# Fitting a nanobody to a DUF1844 protein

The surface this nanobody covers is mostly helical, a mix of hydrophobic and charged side chains bordered by proline-rich loops. It belongs to a DUF1844 domain-containing protein from Acidobacteriota.

Target sequence: MNPAVPEASLTALMHLLAEQALMALGVPHPMMKDAPPANPAVARFYVDLLEVLKAKTEGARGAEESRQLEDLLYGLRMRVMDLKPAAGVPVDPKP

Starting nanobody: EVQLVESGGGLVQPGGSLRLSCVGSGRTSGIEAVGWYRQAPGQEPEFLARILLLTVTYYADSVKGRFTISRDLAKSTVYLQMDYLKPEDTAVYYCNAEAFNPEEDAWGQGTQVTVSS

Folding the sequences together gives this model.
Amino acid sequence: MNPAVPEASLTALMHLLAEQALMALGVPHPMMKDAPPANPAVARFYVDLLEVLKAKTEGARGAEESRQLEDLLYGLRMRVMDLKPAAGVPVDPKP
Amino acid sequence: EVQLVESGGGLVQPGGSLRLSCVGSGRTSGIEAVGWYRQAPGQEPEFLARILLLTVTYYADSVKGRFTISRDLAKSTVYLQMDYLKPEDTAVYYCNAEAFNPEEDAWGQGTQVTVSS
Repeated sequence: MNPAVPEASLTALMHLLAEQALMALGVPHPMMKDAPPANPAVARFYVDLLEVLKAKTEGARGAEESRQLEDLLYGLRMRVMDLKPAAGVPVDPKP
Repeated sequence: EVQLVESGGGLVQPGGSLRLSCVGSGRTSGIEAVGWYRQAPGQEPEFLARILLLTVTYYADSVKGRFTISRDLAKSTVYLQMDYLKPEDTAVYYCNAEAFNPEEDAWGQGTQVTVSS
């Protein structure tokens, strides 16, 4: 089943790059018996692409786009710097 | 912080379809994934589906091929399309936001789905 293709936008581009970084970090999933190994070089590449995007769009982003980009970079930088397995996805939902 | 509100539950006949919605409000930019779970009375909670920031999705085997997760970035909304519903799909359905900071994870209040003739 394919999700709907999102409308092209800077927000979609930022989310695409951040999503690829998360995949490279091996984000755990409750249905995955073994977490895939992290590939920090690939994750850093996508974070670096977001940094390039931030620099090249300076002064051209709306306030919400800028806030989103900063929040994504902050979260990704923390995960990359930690170099630990990503926090486990709960095997049970929180009530 | 993020708040989630589910809607779209209800009573449906076997073989029918429903679409659940999970609308996020507040600081949604700290969210890395949204998932759907369900819990029937007296049962353990069950993972159903999960979508990352844009298009990457995961499904439990029990619902693969029948349920579809999707998102609308502009509306801050994640959907669960449920087709070919069976009585065993009867449960309270919850959406969950997984944040980069786990202390900011959020759950909706749940929406009841009842599949009965």

Every structure and binding effect here is a model's presumably reasonable guess, and none has been measured. Numbering runs sequentially along each chain, without an antibody scheme. Each round alters the nanobody's parent sequence, meaning the best design so far.

## Round 1: position 30

The substitution p.Gly30Arg replaces a CDR1 glycine with no steady target contact. Is affinity likely to rise or fall?

It is predicted to rise, and this becomes the parent sequence. Arg30 packs against target Asp71 and forms a salt bridge with it, so an idle position probably now contributes charge pairing.

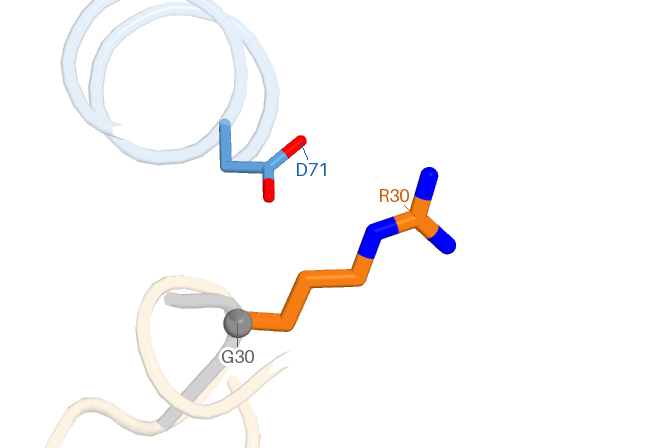
The p.Gly30Arg substitution beside target Asp71, with the old side chain gray, the new one orange and target residues blue. Dashes in these pictures mark polar contacts in a single prediction; the description keeps to bonds found in a majority of the models.

## Round 2: position 27

In CDR1, Arg27 forms a salt bridge with target Asp71 but sits near the like charge of target Arg67. Should p.Arg27Phe go into affinity maturation?

No, it seems to undermine predicted binding badly. The model cannot place this variant with confidence. The salt bridge, impossible for phenylalanine, may outweigh the nearby repulsion.

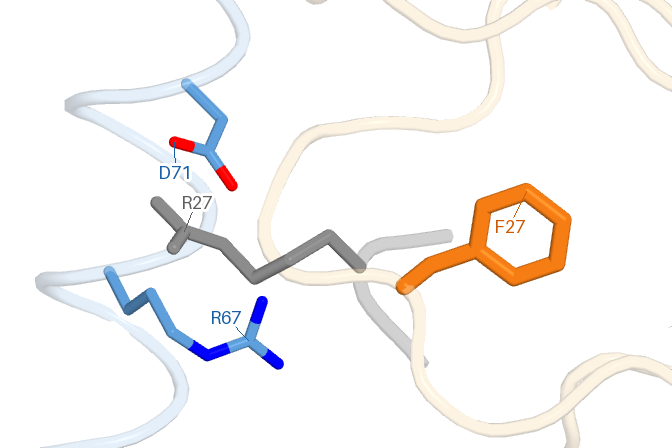
The p.Arg27Phe variant overlaid on the earlier pose, near target Arg67 and Asp71.

## Round 3: position 100

Phe100 in CDR3 rests on target Leu72, Gly75 and Leu76. True or false: p.Phe100Asp binds less tightly than the parent sequence?

True, predicted binding is far weaker. No reliable pose emerges, plausibly because a small charged group cannot replace a ring covering leucines.

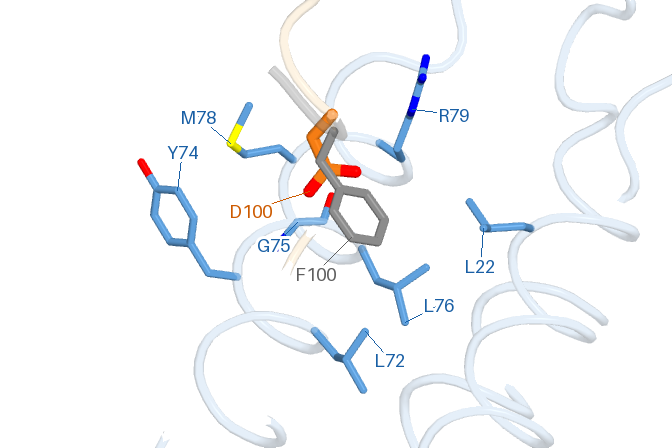
The p.Phe100Asp variant overlaid on the earlier pose, near target Leu72, Gly75 and Leu76.

## Round 4: position 54

Leu54 in CDR2 touches target Pro6, Ala12, His15 and Leu16, with a backbone hydrogen bond to target Glu19. Is p.Leu54Gln harmful or helpful?

Very harmful, the model predicts. Gln54 keeps the backbone bond but loses target Leu16, and several contacts elsewhere disappear. This largely nonpolar patch probably suits an amide poorly.

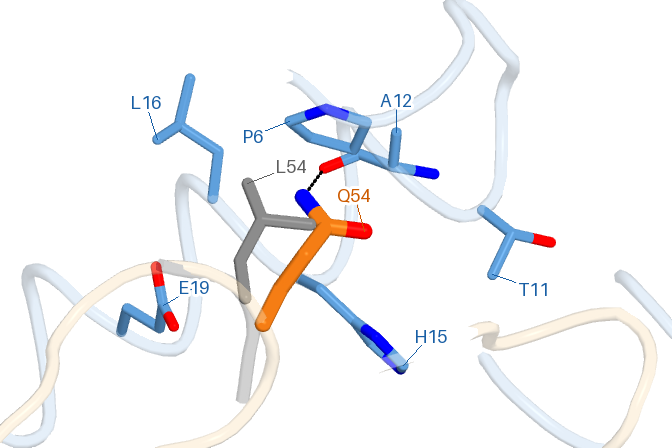
The p.Leu54Gln substitution among target Pro6, Ala12, His15 and Leu16.

## Round 5: positions 27 and 30

The substitutions p.Arg27Lys and p.Arg30Leu replace both arginines paired with target Asp71. Does this variant bind less well?

Yes, its computed binding is weaker. Lys27 makes no steady contact, while Leu30 only packs against the aspartate. Losing both salt bridges is the likely cause, though the blame cannot be divided.

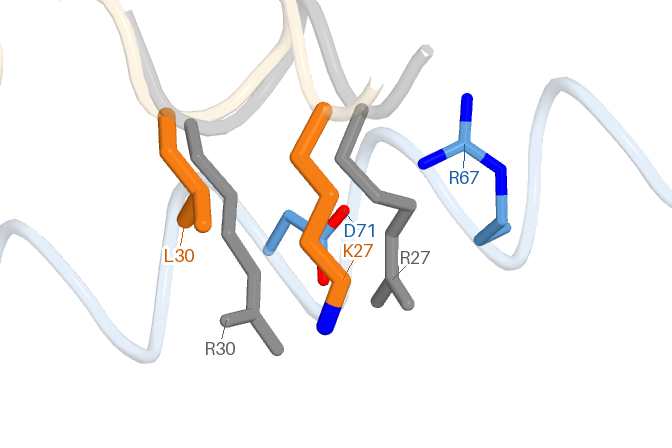
The p.Arg27Lys and p.Arg30Leu substitutions near target Arg67 and Asp71.

## Round 6: position 32

Glu32 in CDR1 touches target Leu22 and forms a salt bridge with target Arg79. True or false: p.Glu32Tyr changes binding very little?

False, predicted binding improves, giving a new parent sequence. Tyr32 packs against both residues. An aromatic ring beside the leucine apparently offers more than the lost charge pair.

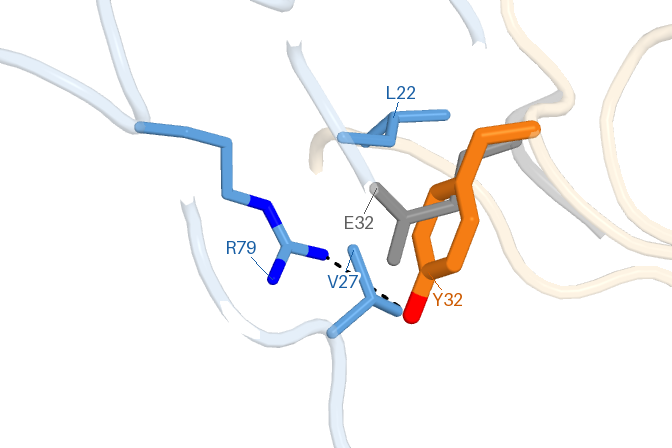
The p.Glu32Tyr substitution near target Leu22, Val27 and Arg79.

## Round 7: position 54

The substitution p.Leu54Phe enlarges the side chain lying on target Pro6, Ala12, His15 and Leu16. Is affinity likely to rise or fall?

Neither, as predicted affinity roughly holds, and the parent sequence stays. Phe54 keeps those contacts and adds packing on target Glu19, but the binder's Thr55 loses a hydrogen bond to that glutamate. The changes may cancel.

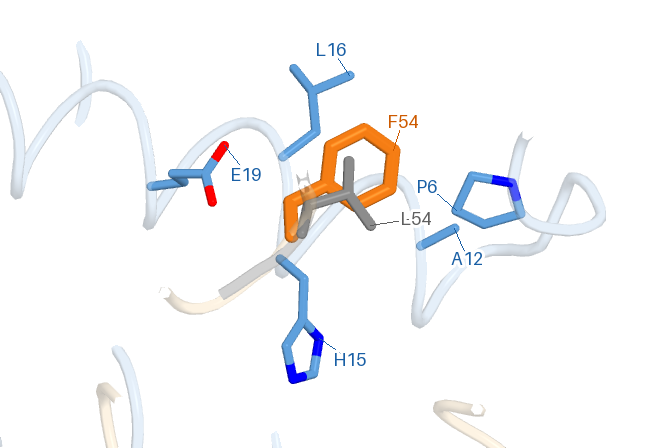
The p.Leu54Phe substitution near target Pro6, His15, Leu16 and Glu19.

## Round 8: positions 50 and 58

In CDR2, Arg50 hydrogen-bonds to the backbone of target Pro28 and touches target Pro30, while Tyr58 rests on target His29. Should p.Arg50Thr with p.Tyr58Phe be carried forward?

No, the pair seems to weaken modelled binding. Phe58 still meets the histidine, but Thr50 has no steady contact. Lost reach at position 50 is the likelier explanation, although neither change is tested alone.

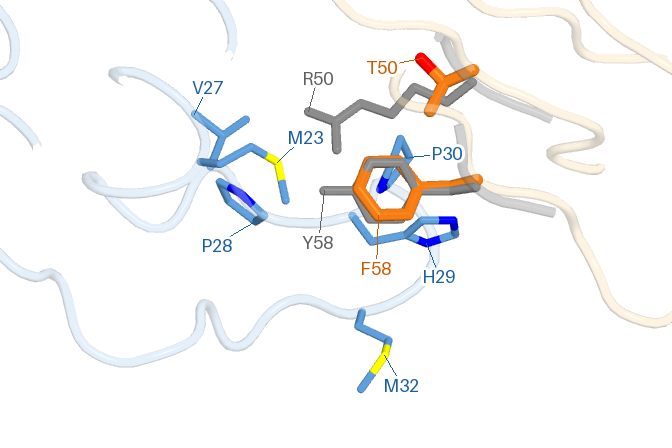
The p.Arg50Thr and p.Tyr58Phe substitutions beside target Pro28, His29 and Pro30.

## Round 9: positions 54 and 58

Leu54 bonds through its backbone to target Glu19, and Tyr58 touches target His29. True or false: p.Leu54Pro with p.Tyr58Lys binds less tightly?

True, and the predicted loss is large. The model finds no convincing arrangement. Proline lacks the backbone NH that could bond to the glutamate, but the lysine may also contribute.

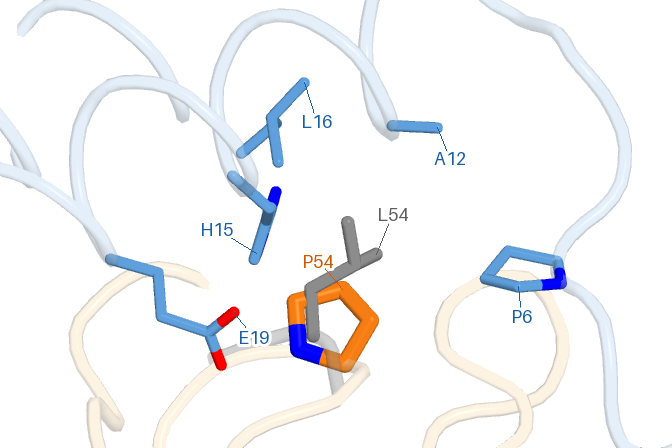
The p.Leu54Pro substitution overlaid on the earlier pose, near target Leu16 and Glu19.

## Round 10: positions 31 and 54

Ile31 in CDR1 has no steady target contact, while Leu54 covers the patch around target Leu16. Is p.Ile31Ala with p.Leu54Phe harmful or helpful?

Helpful by prediction, and both enter the parent sequence. Phe54 behaves as in round 7, and Ala31 makes no steady contact. The binder's Ser29 trades target Asp71 for target Leu72, and its Leu52 gains target Leu22. Since Phe54 alone is about neutral, the alanine may help the loops settle, by itself or together with the ring.

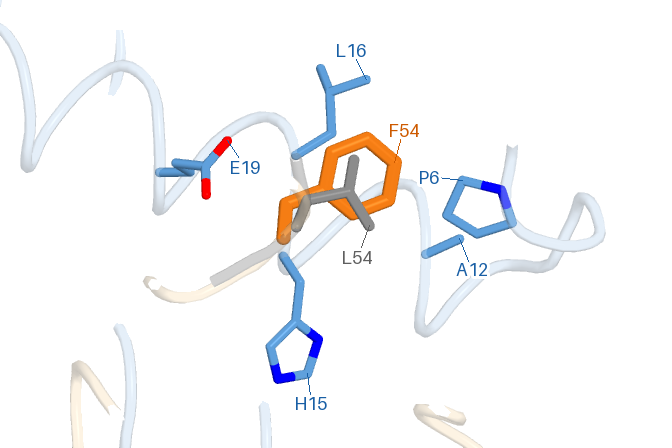
The p.Leu54Phe substitution among target Pro6, Ala12, His15, Leu16 and Glu19.

## Round 11: position 27

Arg27 now packs against target Arg67 while still pairing with target Asp71. Does p.Arg27Asp bind less well?

Yes, according to the model. Asp27 finds no steady partner, and the binder's Arg30 also loses its salt bridge. Repulsion from the target's aspartate probably outweighs any attraction to its arginine.

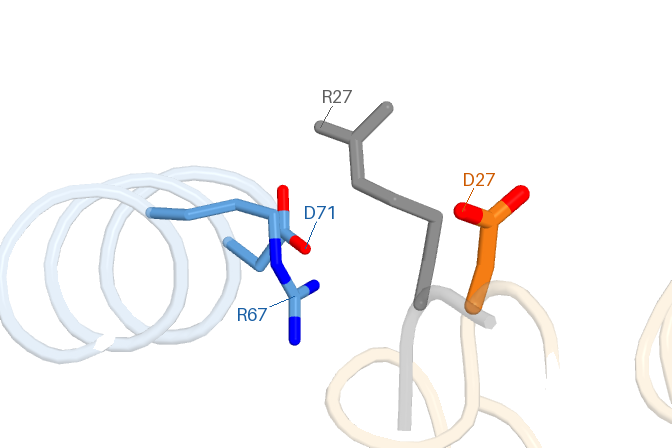
The p.Arg27Asp substitution near target Arg67 and Asp71.

## Round 12: position 56

Val56 in CDR2 packs on target Glu19 and Met23, with a backbone hydrogen bond to the former. True or false: p.Val56Asp changes binding very little?

False, predicted binding deteriorates sharply. No trustworthy pose remains, presumably because the new carboxylate would crowd the glutamate's negative charge.

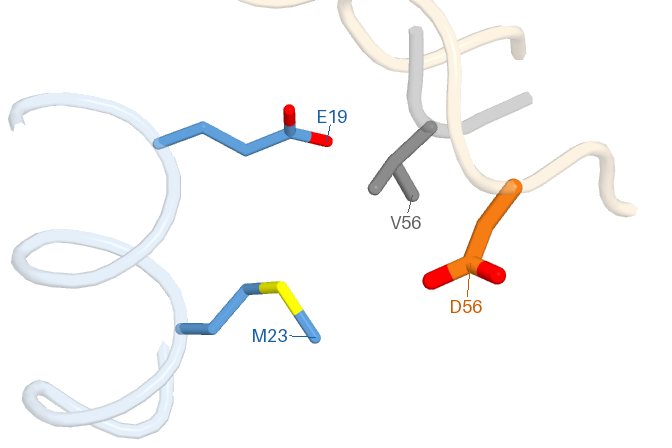
The p.Val56Asp substitution near target Glu19 and Met23.

## Round 13: positions 52 and 53

In CDR2, Leu52 touches target Glu19, Leu22 and Val27. Leu53 contacts target His15, Ala18, Glu19, Leu22 and Leu72. Is p.Leu52Arg with p.Leu53Ile likely to gain or lose affinity?

It is expected to lose a great deal. The model cannot settle on a complex. Either added charge or altered branching could disrupt this close packing.

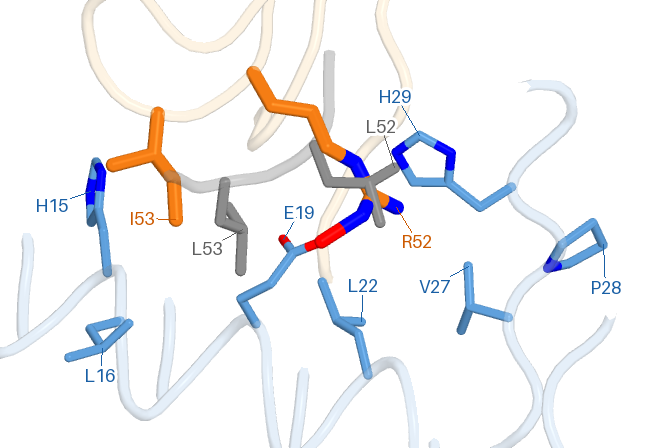
The p.Leu52Arg and p.Leu53Ile substitutions near target His15, Glu19, Leu22 and Val27.

## Round 14: position 52

The substitution p.Leu52Ile moves a branch in the side chain touching target Glu19, Leu22 and Val27. Should it be kept?

No, computed binding suffers greatly. Ile52 retains only target Leu22, and the binder's Leu53 loses its backbone bond to target Glu19. Despite some gains elsewhere, shape seems to matter here as well as hydrophobicity.

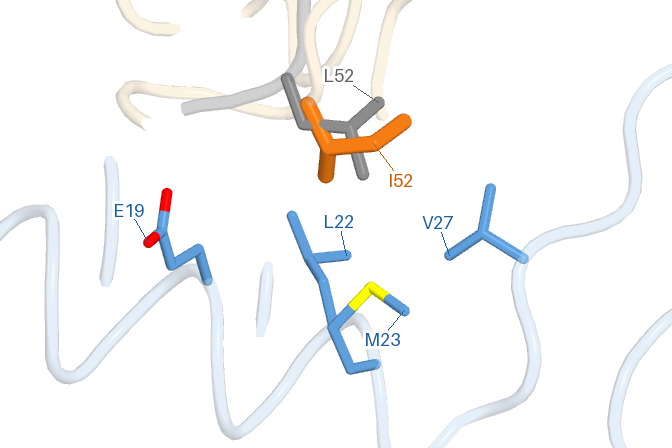
The p.Leu52Ile substitution near target Glu19, Leu22 and Val27.

## Round 15: positions 58 and 101

Tyr58 lies against target His29 and Pro30, while Asn101 in CDR3 only grazes target Met78. True or false: p.Tyr58Ser with p.Asn101Pro binds less tightly?

True, much less tightly in the prediction. Ser58 gains a hydrogen bond to the histidine but loses target Pro30, and the binder's Pro101 makes no steady contact. The missing ring, a stiffened CDR3 or both could be responsible.

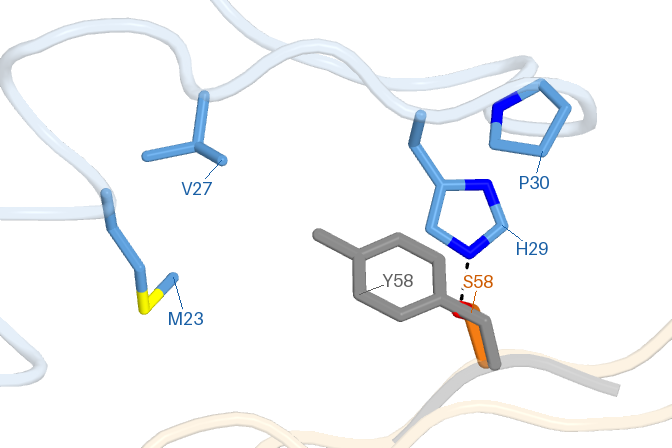
The p.Tyr58Ser substitution beside target His29 and Pro30.

## Round 16: position 54

Phe54 covers target Pro6, Ala12, His15, Leu16 and Glu19. Is p.Phe54Asp harmful or helpful?

It is predicted to be severely harmful. The variant cannot be placed reliably. Aspartate would strip away hydrophobic cover and bring a like charge near the glutamate, probably paying for both.

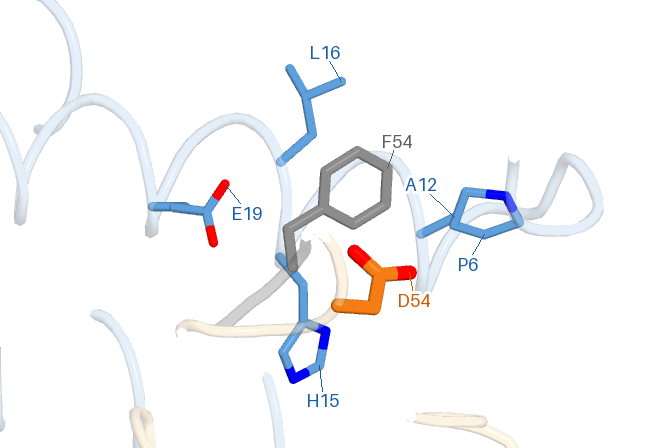
The p.Phe54Asp variant overlaid on the earlier pose, near target Leu16 and Glu19.

## Round 17: position 53

Leu53 nestles among target His15, Ala18, Glu19, Leu22 and Leu72. Does p.Leu53Trp bind less well?

Yes, far less well in the model. No dependable pose is found, suggesting that tryptophan is too bulky for this enclosed site.

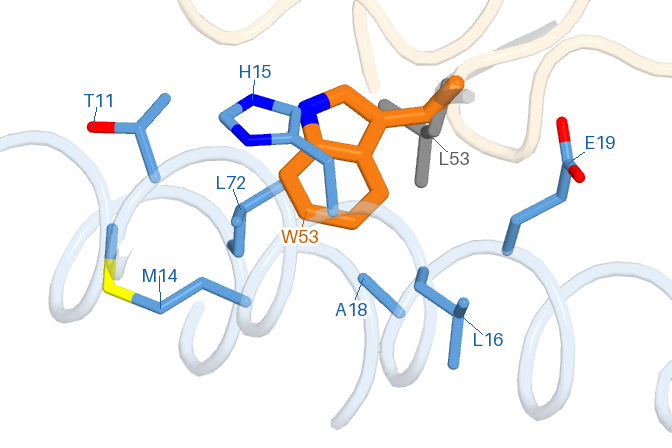
The p.Leu53Trp variant overlaid on the earlier pose, near target His15, Ala18, Glu19 and Leu72.

## Round 18: positions 29 and 55

Ser29 in CDR1 touches target Gln68 and Leu72. Thr55 in CDR2 touches target Pro6 and bonds through its backbone to target Glu19. True or false: p.Ser29Glu with p.Thr55Met changes binding very little?

False, modelled binding falls steeply. The pose becomes uncertain, leaving no contacts to explain why. Both replacements are longer and might crowd the interface.

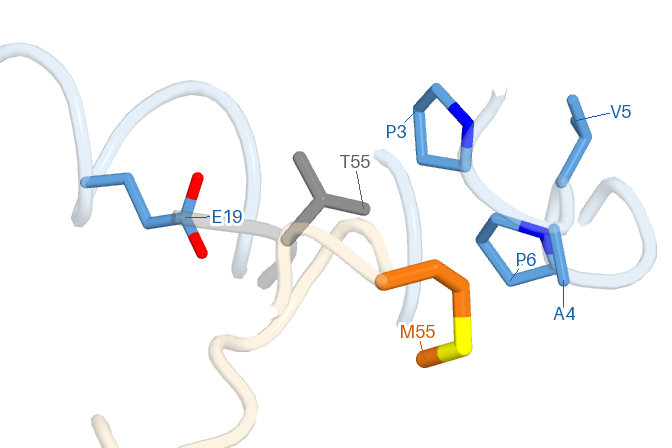
The p.Thr55Met substitution near target Pro6 and Glu19.

## Round 19: position 52

Here p.Leu52Arg alone replaces the leucine touching target Glu19, Leu22 and Val27. Is affinity likely to rise or fall?

It is predicted to fall heavily. Again no credible pose appears, so this substitution could account for round 13 by itself. Despite the nearby glutamate, the site seems to need leucine's compact, nonpolar shape.

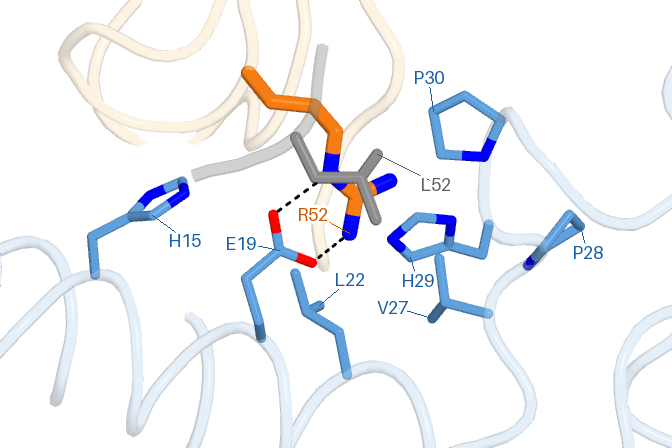
The p.Leu52Arg substitution near target Glu19, Leu22 and Val27.

## What this target wants

The best design comes from round 10 and carries p.Gly30Arg, p.Ile31Ala, p.Glu32Tyr and p.Leu54Phe. Its predicted binding is far better than the starting nanobody's, with a confidently modelled interface.

Final nanobody: EVQLVESGGGLVQPGGSLRLSCVGSGRTSRAYAVGWYRQAPGQEPEFLARILLFTVTYYADSVKGRFTISRDLAKSTVYLQMDYLKPEDTAVYYCNAEAFNPEEDAWGQGTQVTVSS

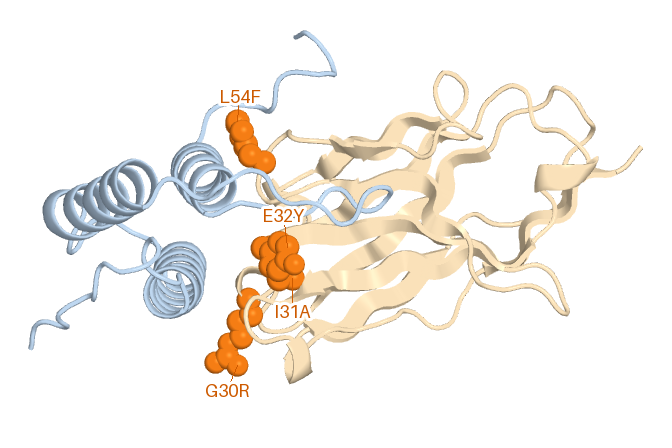
The whole final complex, with the target pale blue, the binder pale orange and side chains that differ from the start as orange spheres.

The predictions favor a hydrophobic CDR2 whose backbone, from positions 53 to 56, hydrogen-bonds to target Glu19. That means leucines at 52 and 53, leucine or phenylalanine at 54, and valine at 56.

Around that core, they favor arginines at 27 and 30 for target Asp71, tyrosine at 32 against target Leu22, and phenylalanine at 100 over target Gly75 and Leu76. On evidence from paired substitutions, they also favor alanine at 31 and keeping Arg50 and Tyr58 against the target's loop around His29.

They argue against aspartate at 27, 54, 56 or 100, glutamine at 54, tryptophan at 53, and arginine or even isoleucine at 52.